Our target is the DUF7508 domain-containing protein from Candidatus Bathyarchaeota archaeon, and the sequence shown may be just one domain of it. The binder is an antibody Fv, a heavy-chain and a light-chain variable domain, and each chain is numbered sequentially from its first residue.

Target sequence: MVLVIKTLKTYTKEIVGKETNNFGCYELLATTVNVHYIGEGKVRDQLLSHFNGGNAPCPGTKFYRVEYTGSKEKAVQKQNALLKAYEKKYGRLPKYNQKKHA

Starting binder: VH: QVQLVQSGAEVKKPGSSVKVSCRASGGSFRDYVISWVRQAPGQGLEWMGGIFPNVGDTHYAQKFQGRVTITADASTSTAYMELSSLRSEDTAVYYCARGSQSYSTLLGDDPFVLTYWGQGTLVTVSS VL: AIRMTQSPSSVSASVGDRVTITCRASQSIKKYLAWYQQKPGKAPKLLIYSASTLQSGVPSRFSGSGSGTDFTLTISSLQPEDFATYYCQQYFELPLTFGPGTKVDIK

Predicted starting complex, target first:
């Protein structure tokens, strides 16, 4: 499996606002060692949606990292690979990747 | 070729502080966790904490919380560990250590497998 | 924090003997276990990671096994240069924790 080396960034509206809005896969982290959401899509839109007051808030997020994939299909494939690796290690999905019952 | 070179031995009085340096060479500094591990004479290994240099985030073992500060200076590829309020039981060899894998992905999690070690710095705390 | 224990605390053995060291974690750490060798006056040296993967340059007489909570380091034929203390370490979660060590003395 190919390791993706991407720089962690502080999760603030200022820093996120500098991202492009191209397709990619991303991780939201509560600490530098605790990934609590793995997502994909148009990166800037998706990252902004996870702040408090956004469409899909992920409270407690302090850091993020991104891989731009060039297409939605590659972003979904990368997201699935990361979720599988996480589940192999922890036996569960990340905190915010678990669906709530309505 | 990764090398970690630490500052020299120190003799300190109780109640003082010590700051040990760890200069890394042979690779990117910012993408690797630098851990600090100590070993009292005749005793085992004890992880004190580590730093993620790119973002400056730190993690400490609870035993050292409040007394240890770990910092990094990317411009000089150097990590630092400062231990305050020194006691005689803080007499130990202090090591810095680094993994062979960067911390930028979940896959492999080997950033905390300690592949490269500094030579160690003896800190002696005596009255 | 995940507590690590090791057994035995020390062992004396002859050149050529098979030496087995065990390590136990207080909760499952899957395969996120490393083994280190330390000789007097030297920094520790990584032997094994992921429970059973040999680090580059480590002699094949060293092997590791186990997963979950119970792990074993085996030296299949002890050599004079294997006199050292051996530590296990979990890296499943922070804080990183080491076992107390096993001292191997050559008779």

The target site combines a loop from Val4 to Thr10, strand residues such as Glu27, Val35 and Arg65, and a helix carrying Leu82, Ala85, Tyr86 and Lys89. It is a mixed surface, with greasy and aromatic patches set among many lysines and a few acids. In the starting model, heavy-chain Phe52, Asn54, Val55, Asp57 and His59 cover target Thr7, Leu8, Thr32, Val33 and Phe63. Heavy-chain Tyr103, Ser104, Leu106 and Phe112 reach the first loop, the strands and Tyr86, while light-chain Tyr32, Phe92 and Leu94 meet Lys89, Tyr90 and Val33. Everything here, structures and binding effects alike, is computed, not measured, so whether any of these designs really binds is unknown.

The first candidate carries the heavy-chain change p.Leu107Met. It scores above the starting design and becomes the working design. Leu107 makes only slight contact with target Ala85. Met107 lies against Leu82 and Tyr86, and its backbone hydrogen-bonds to Glu27. Nearby, heavy-chain Ser104 also gains contact with Thr7 and a side-chain hydrogen bond to the Leu8 backbone. A plausible reason is that the longer, still greasy side chain covers more of the helix.

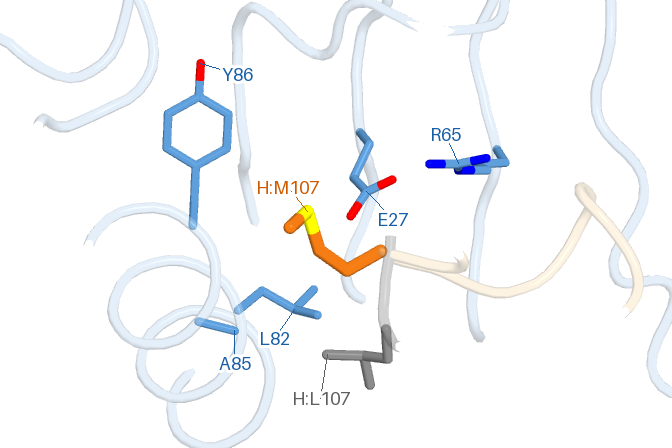
Heavy-chain p.Leu107Met, with the old side chain in gray, the new one in orange, and target residues Glu27, Arg65, Leu82, Ala85 and Tyr86 in blue. These views use one predicted model apiece and draw its polar contacts as dashes; some don't hold up in repeat predictions, and the text doesn't count them.

Next comes heavy-chain p.Ser104Leu, on its own. This change is predicted to be deleterious, and the working design stays as it is. Ser104 sits against target Thr7, and its side chain hydrogen-bonds to the backbones of Lys6 and Leu8. Leu104 still touches Thr7 and Leu8, but both hydrogen bonds are gone. Leucine's side chain is purely hydrocarbon and cannot replace them, which probably explains the loss.

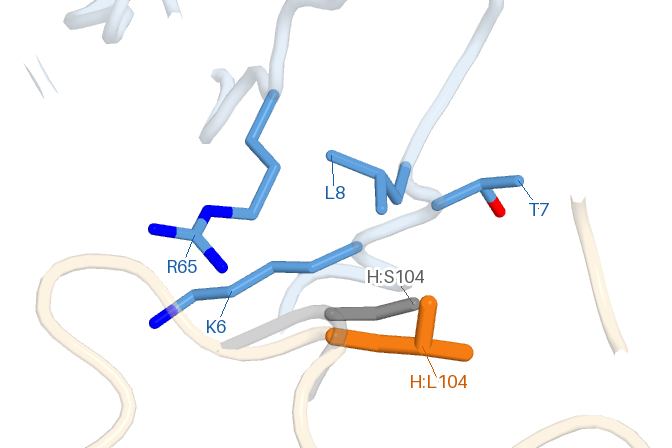
Heavy-chain p.Ser104Leu beside target residues Lys6, Thr7, Leu8 and Arg65.

The following candidate is heavy-chain p.Asp109Tyr. It is predicted to weaken binding relative to the working design, so it is not carried forward. Neither Asp109 nor Tyr109 holds a steady contact with the target. The differences appear elsewhere: heavy-chain Ser104 loses its contacts with Lys6, Thr7 and Leu8, while the backbone of light-chain Phe92 gains a hydrogen bond to Lys89. The lost Ser104 contacts may account for the result, but the model doesn't show why a change at 109 should disturb them.

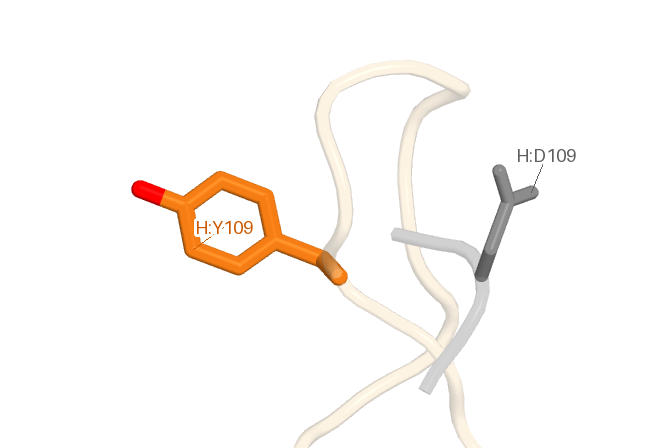
Heavy-chain p.Asp109Tyr, where no target residue lies close enough to be drawn.

We now take three heavy-chain changes together, p.Ser104Leu/p.Met107Phe/p.Pro111Tyr. The combination is expected to reduce affinity, and the working design stands. Before the changes, Ser104 bonds to the first loop, Met107 covers Leu82 and Tyr86, and Pro111 has no steady target contact. The new complex is not modelled confidently enough to read its contacts. Leu104 also scored poorly alone, so it may contribute here, but the roles of Phe107 and Tyr111 remain open.

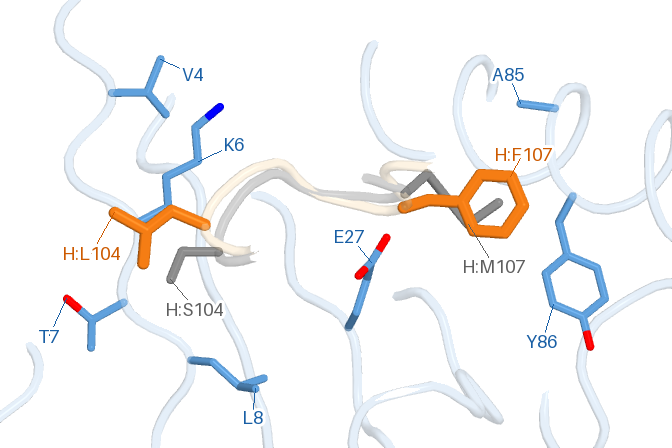
Heavy-chain p.Ser104Leu and p.Met107Phe, near target residues Val4, Lys6, Thr7, Leu8, Glu27, Ala85 and Tyr86.

Another candidate pairs heavy-chain p.Val55Leu/p.Ser104Asn. It scores far below the working design and is set aside. Val55 rests on target Leu8 and Phe63, close to where Ser104 bonds to the loop. Asparagine is polar like serine but larger, so polarity alone may not be enough at 104. With Val55 enlarged at the same time and no reliable pose for the pair, we can't tell which change does the harm.

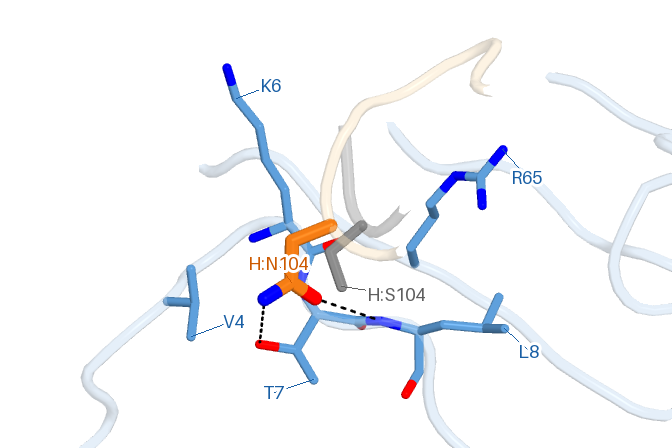
Heavy-chain p.Ser104Asn, with target residues Val4, Lys6, Thr7, Leu8 and Arg65.

Then we have heavy-chain p.Asp57Trp/p.Ser104Tyr/p.Leu106Lys. This set is predicted to destabilize the complex strongly, leaving the working design unchanged. Asp57 hydrogen-bonds to target Thr32, and Ser104 holds the first loop. Leu106 nestles among Cys25, Glu27, Arg65, Glu67 and Leu82. Lysine brings a positive charge close to Arg65, which may be unfavorable, though acidic residues are nearby too. The variant's pose is too uncertain to divide the blame among the three.

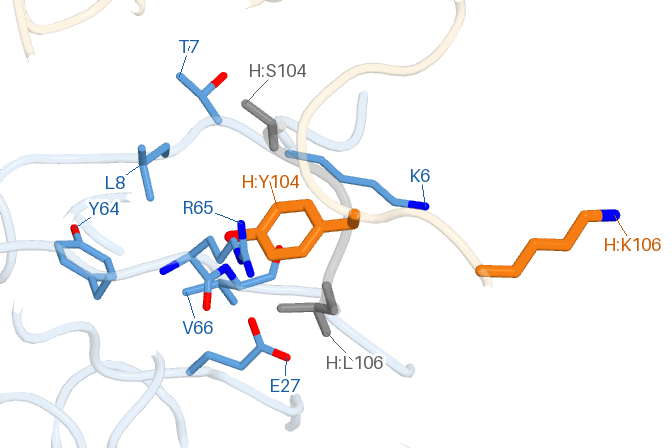
Heavy-chain p.Ser104Tyr and p.Leu106Lys, around target residues Lys6, Thr7, Leu8, Glu27, Tyr64, Arg65 and Val66.

The next combination is heavy-chain p.Leu106Phe/p.Met107Phe/p.Asp109Gly. It is predicted to strengthen binding by a wide margin and becomes the new working design. Phe106 keeps the contacts of Leu106 and adds Lys6, Tyr26, Val66 and Lys78. Phe107 keeps the backbone hydrogen bond to Glu27 and now touches Val35, Ala85, Tyr86, Lys89 and Tyr90. Gly109, like Asp109, has no steady contact, and the Ser104 side chain gives up its bond to the Lys6 backbone. Two broad aromatic rings likely fill this surface better, although the three changes were not separated.

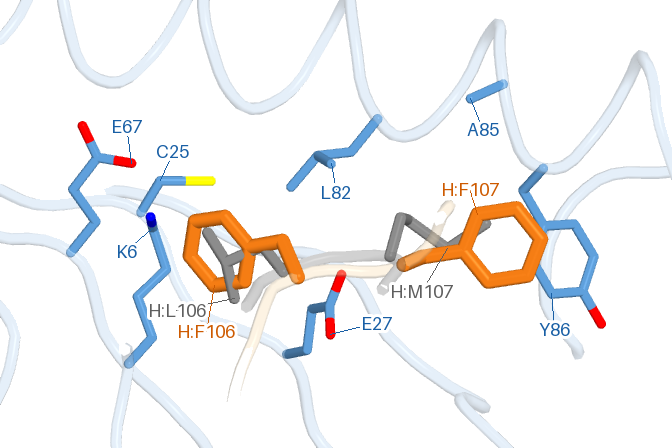
Heavy-chain p.Leu106Phe and p.Met107Phe against target residues Lys6, Cys25, Glu27, Glu67, Leu82, Ala85 and Tyr86.

From there we try heavy-chain p.Thr105Asp/p.Phe106Asp/p.Phe107Val. The result scores far below the working design, which is kept. The Thr105 backbone hydrogen-bonds to target Arg65, while Phe106 and Phe107 cover the strands and the helix. Here one ring gives way to a small charged group and the other to a short aliphatic one. That loss of greasy surface is a likely cause, but the new pose is not confident and the share of each change is unknown.

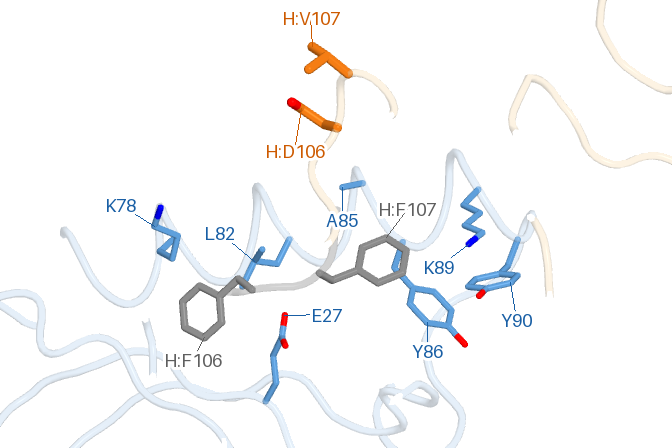
Heavy-chain p.Phe106Asp and p.Phe107Val, near target residues Glu27, Lys78, Leu82, Ala85, Tyr86, Lys89 and Tyr90.

A gentler swap of the same rings comes with heavy-chain p.Ser104Leu/p.Phe106Leu/p.Phe107Leu. It is expected to reduce affinity severely, so the working design remains. In that design Ser104 pairs backbone to backbone with target Lys6, and its side chain bonds to the Leu8 backbone. The two phenylalanines spread across the strands and helix. Leucine is greasy but smaller and not aromatic, so hydrophobicity alone may not suffice at 106 and 107. Leu104 is present too, and the pose can't be trusted in detail.

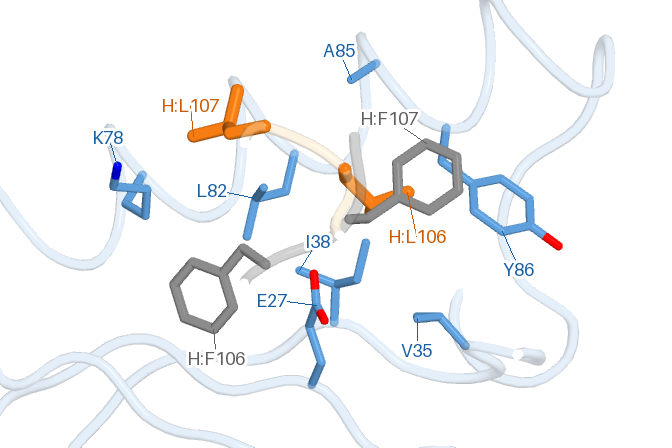
Heavy-chain p.Phe106Leu and p.Phe107Leu, with target residues Glu27, Val35, Ile38, Lys78, Leu82, Ala85 and Tyr86.

Moving to another edge of the interface, we combine heavy-chain p.Asp57Glu/p.Gly109Tyr. The pair is predicted to be beneficial, and it is carried forward as the working design. Asp57 already bonds to target Thr32 and touches Phe63. Glu57 keeps both contacts, reaches Thr31, and adds a side-chain hydrogen bond to the Thr32 backbone. Tyr109 bonds to that backbone as well, where Gly109 had no steady contact. The longer acid and the new hydroxyl plausibly both help, but they arrive together, and Tyr109 scored poorly in the earlier setting.

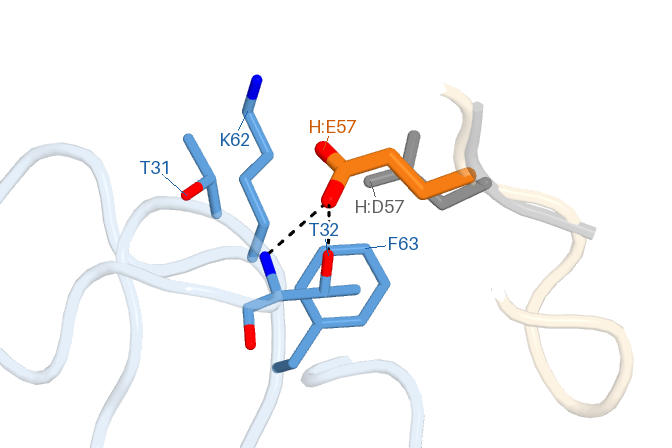
Heavy-chain p.Asp57Glu beside target residues Thr31, Thr32, Lys62 and Phe63.

Our next candidate holds heavy-chain p.Ser104Leu/p.Pro111Tyr/p.Thr115Ala. It is predicted to be strongly deleterious, and the working design is retained. Leu104 still touches target Lys6 and Thr7 but loses the hydrogen bonds Ser104 made with Lys6 and Leu8. Tyr111 gains a hydrogen bond to Arg65, and position 115 has no steady contact before or after. The new bond evidently doesn't offset the rest, and the lost polar contacts at 104 are the likeliest reason.

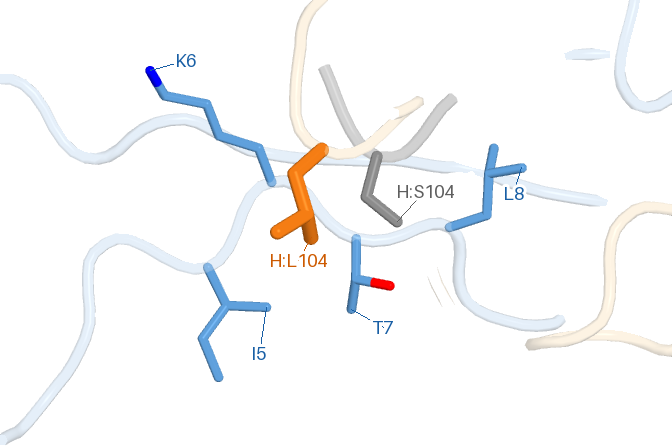
Heavy-chain p.Ser104Leu, with target residues Ile5, Lys6, Thr7 and Leu8.

A related set is heavy-chain p.Ser104Leu/p.Asp110Asn/p.Pro111Tyr. Again the candidate scores far below the working design and goes no further. This time Leu104 keeps the backbone pairing with target Lys6 and touches Ile5 and Thr7, yet the side-chain bond to Leu8 is missing. Tyr111 bonds to Arg65, and residue 110 makes no steady contact in either form. Heavy-chain Phe106 loses Cys25, and light-chain Lys30 loses its bond to the Lys88 backbone. Losing serine's polar group fits the result, but it may not be the whole story.

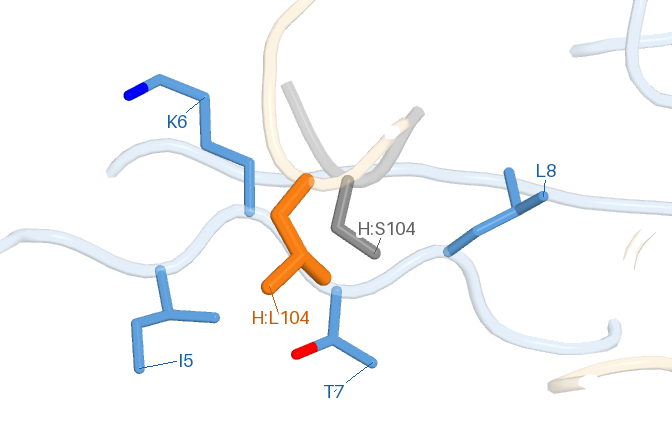
Heavy-chain p.Ser104Leu in the set with p.Asp110Asn, near target residues Ile5, Lys6, Thr7 and Leu8.

Now a candidate that spans both chains: heavy-chain p.Ser104Leu/light-chain p.Lys31Ser. It is predicted to weaken binding greatly, and the working design holds. Leu104 touches target Leu8, but the hydrogen bonds to Lys6 and Leu8 and the contact with Thr7 disappear. Light-chain residue 31 has no steady target contact as lysine or as serine. The contacts therefore point toward position 104, without excluding an indirect effect of the light-chain change.

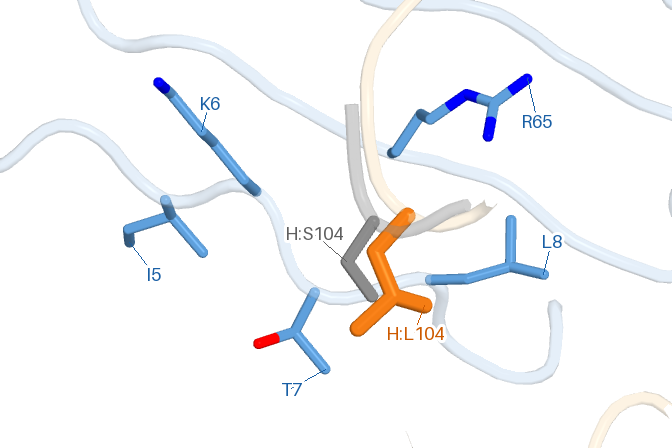
Heavy-chain p.Ser104Leu in the pair with light-chain p.Lys31Ser, by target residues Ile5, Lys6, Thr7, Leu8 and Arg65.

With Ser104 left in place, we look at heavy-chain p.Tyr103Gln/p.Phe107Leu. This pair is expected to lower affinity by a large margin, so neither change is adopted. Gln103 keeps the backbone hydrogen bond to target Arg65 but loses Tyr103's contact with Leu8. Leu107 touches Leu82, whereas Phe107 covers Ala85, Tyr86, Lys89 and Tyr90 and bonds to Glu27 through its backbone. Both positions give up aromatic surface, a reasonable explanation that still leaves their shares unresolved.

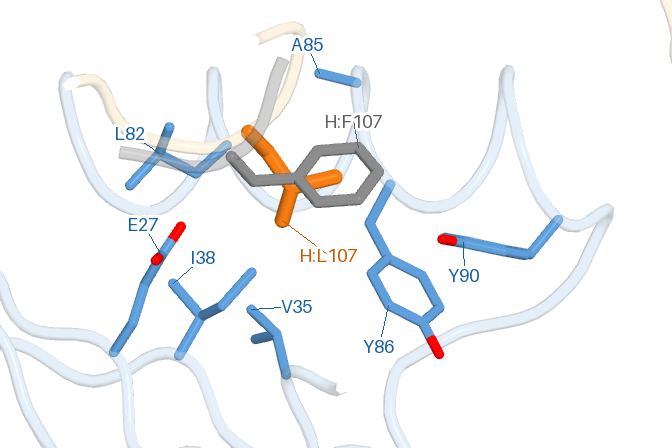
Heavy-chain p.Phe107Leu, with target residues Glu27, Val35, Ile38, Leu82, Ala85, Tyr86 and Tyr90.

Heavy-chain p.Ser104Leu/p.Gly108Pro/p.Pro111Tyr follows. It scores below the working design and is not kept. Leu104 touches target Ile5 and Thr7 without the hydrogen bonds of Ser104. Pro108 makes a slight contact with Ala85, and Tyr111 bonds to Arg65. Heavy-chain Tyr109 also gains a hydrogen bond to Glu27 and contact with Val35. These gains don't rescue the score, and the missing Ser104 bonds again offer a likely reason.

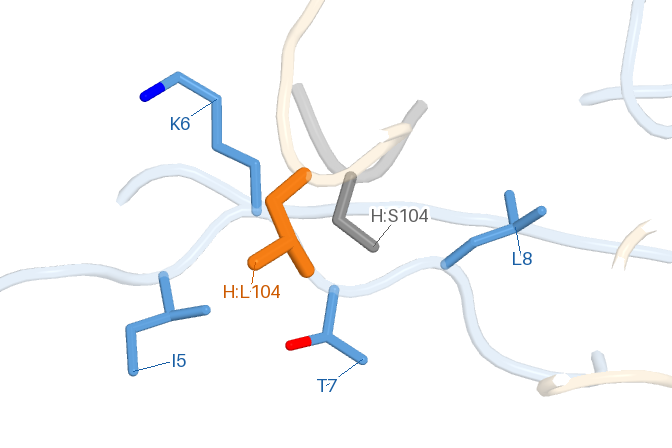
Heavy-chain p.Ser104Leu in the set with p.Gly108Pro, near target residues Ile5, Lys6, Thr7 and Leu8.

Finally, heavy-chain p.Phe107Tyr stands alone. It is predicted to destabilize the complex strongly, and the working design is unchanged. Phe107 lies against target Ala85, Tyr86, Lys89 and Tyr90, while Tyr107 has no steady contact at all. The Ser104 side-chain bond to Leu8 and the Thr105 backbone bond to Arg65 vanish too. The ring is still there, so the added polar hydroxyl is the probable problem.

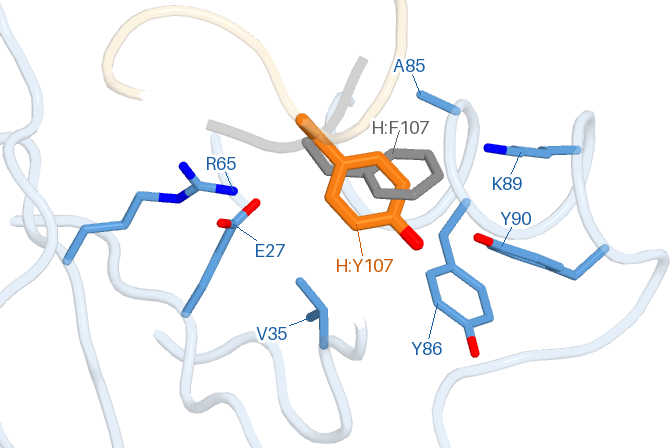
Heavy-chain p.Phe107Tyr, with target residues Glu27, Val35, Arg65, Ala85, Tyr86, Lys89 and Tyr90.

The best design overall is therefore the one with heavy-chain Glu57, Phe106, Phe107 and Tyr109, and it is predicted to bind far more strongly than the start.

Final binder: VH: QVQLVQSGAEVKKPGSSVKVSCRASGGSFRDYVISWVRQAPGQGLEWMGGIFPNVGETHYAQKFQGRVTITADASTSTAYMELSSLRSEDTAVYYCARGSQSYSTFFGYDPFVLTYWGQGTLVTVSS VL: AIRMTQSPSSVSASVGDRVTITCRASQSIKKYLAWYQQKPGKAPKLLIYSASTLQSGVPSRFSGSGSGTDFTLTISSLQPEDFATYYCQQYFELPLTFGPGTKVDIK

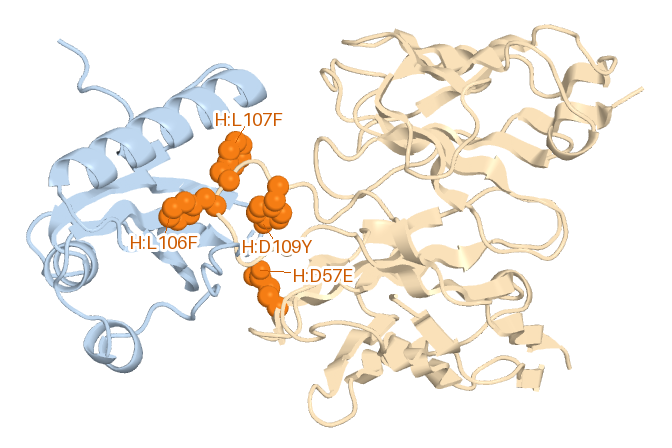
The whole final complex, with the target in pale blue, the binder in pale orange, and the side chains that differ from the start as orange spheres.

So what does this target seem to want? Above all, the predictions favor large, greasy aromatic side chains at heavy-chain 106 and 107, spread over the strands and the helix around Leu82, Ala85 and Tyr86. At 107 the evidence is clearest: methionine improves on leucine, and tyrosine alone undoes much of what phenylalanine offers. At 106, aspartate, lysine and leucine appear only in losing combinations, so the case for phenylalanine is strong but not isolated.

At heavy-chain 104, the predictions favor a small polar residue. Serine bonds to the first loop, at Lys6 and Leu8. Leucine loses alone and in every combination tried, while asparagine and tyrosine lose only in company. At 57, an acid that reaches Thr32 looks useful, with glutamate preferred to aspartate, though its gain arrived alongside Tyr109. Tyr109 itself depends on context, losing in an early design and winning later with different neighbors.

Keeping heavy-chain Tyr103 and Val55 seems prudent, although their replacements were never tested singly. Light-chain Tyr32, Phe92 and Leu94 also contribute contacts, but no change tests them. What the predictions advise against is a greasy side chain at 104, a polar or smaller one at 107, and trusting a new hydrogen bond, such as Tyr111 to Arg65, to make up for contacts lost elsewhere.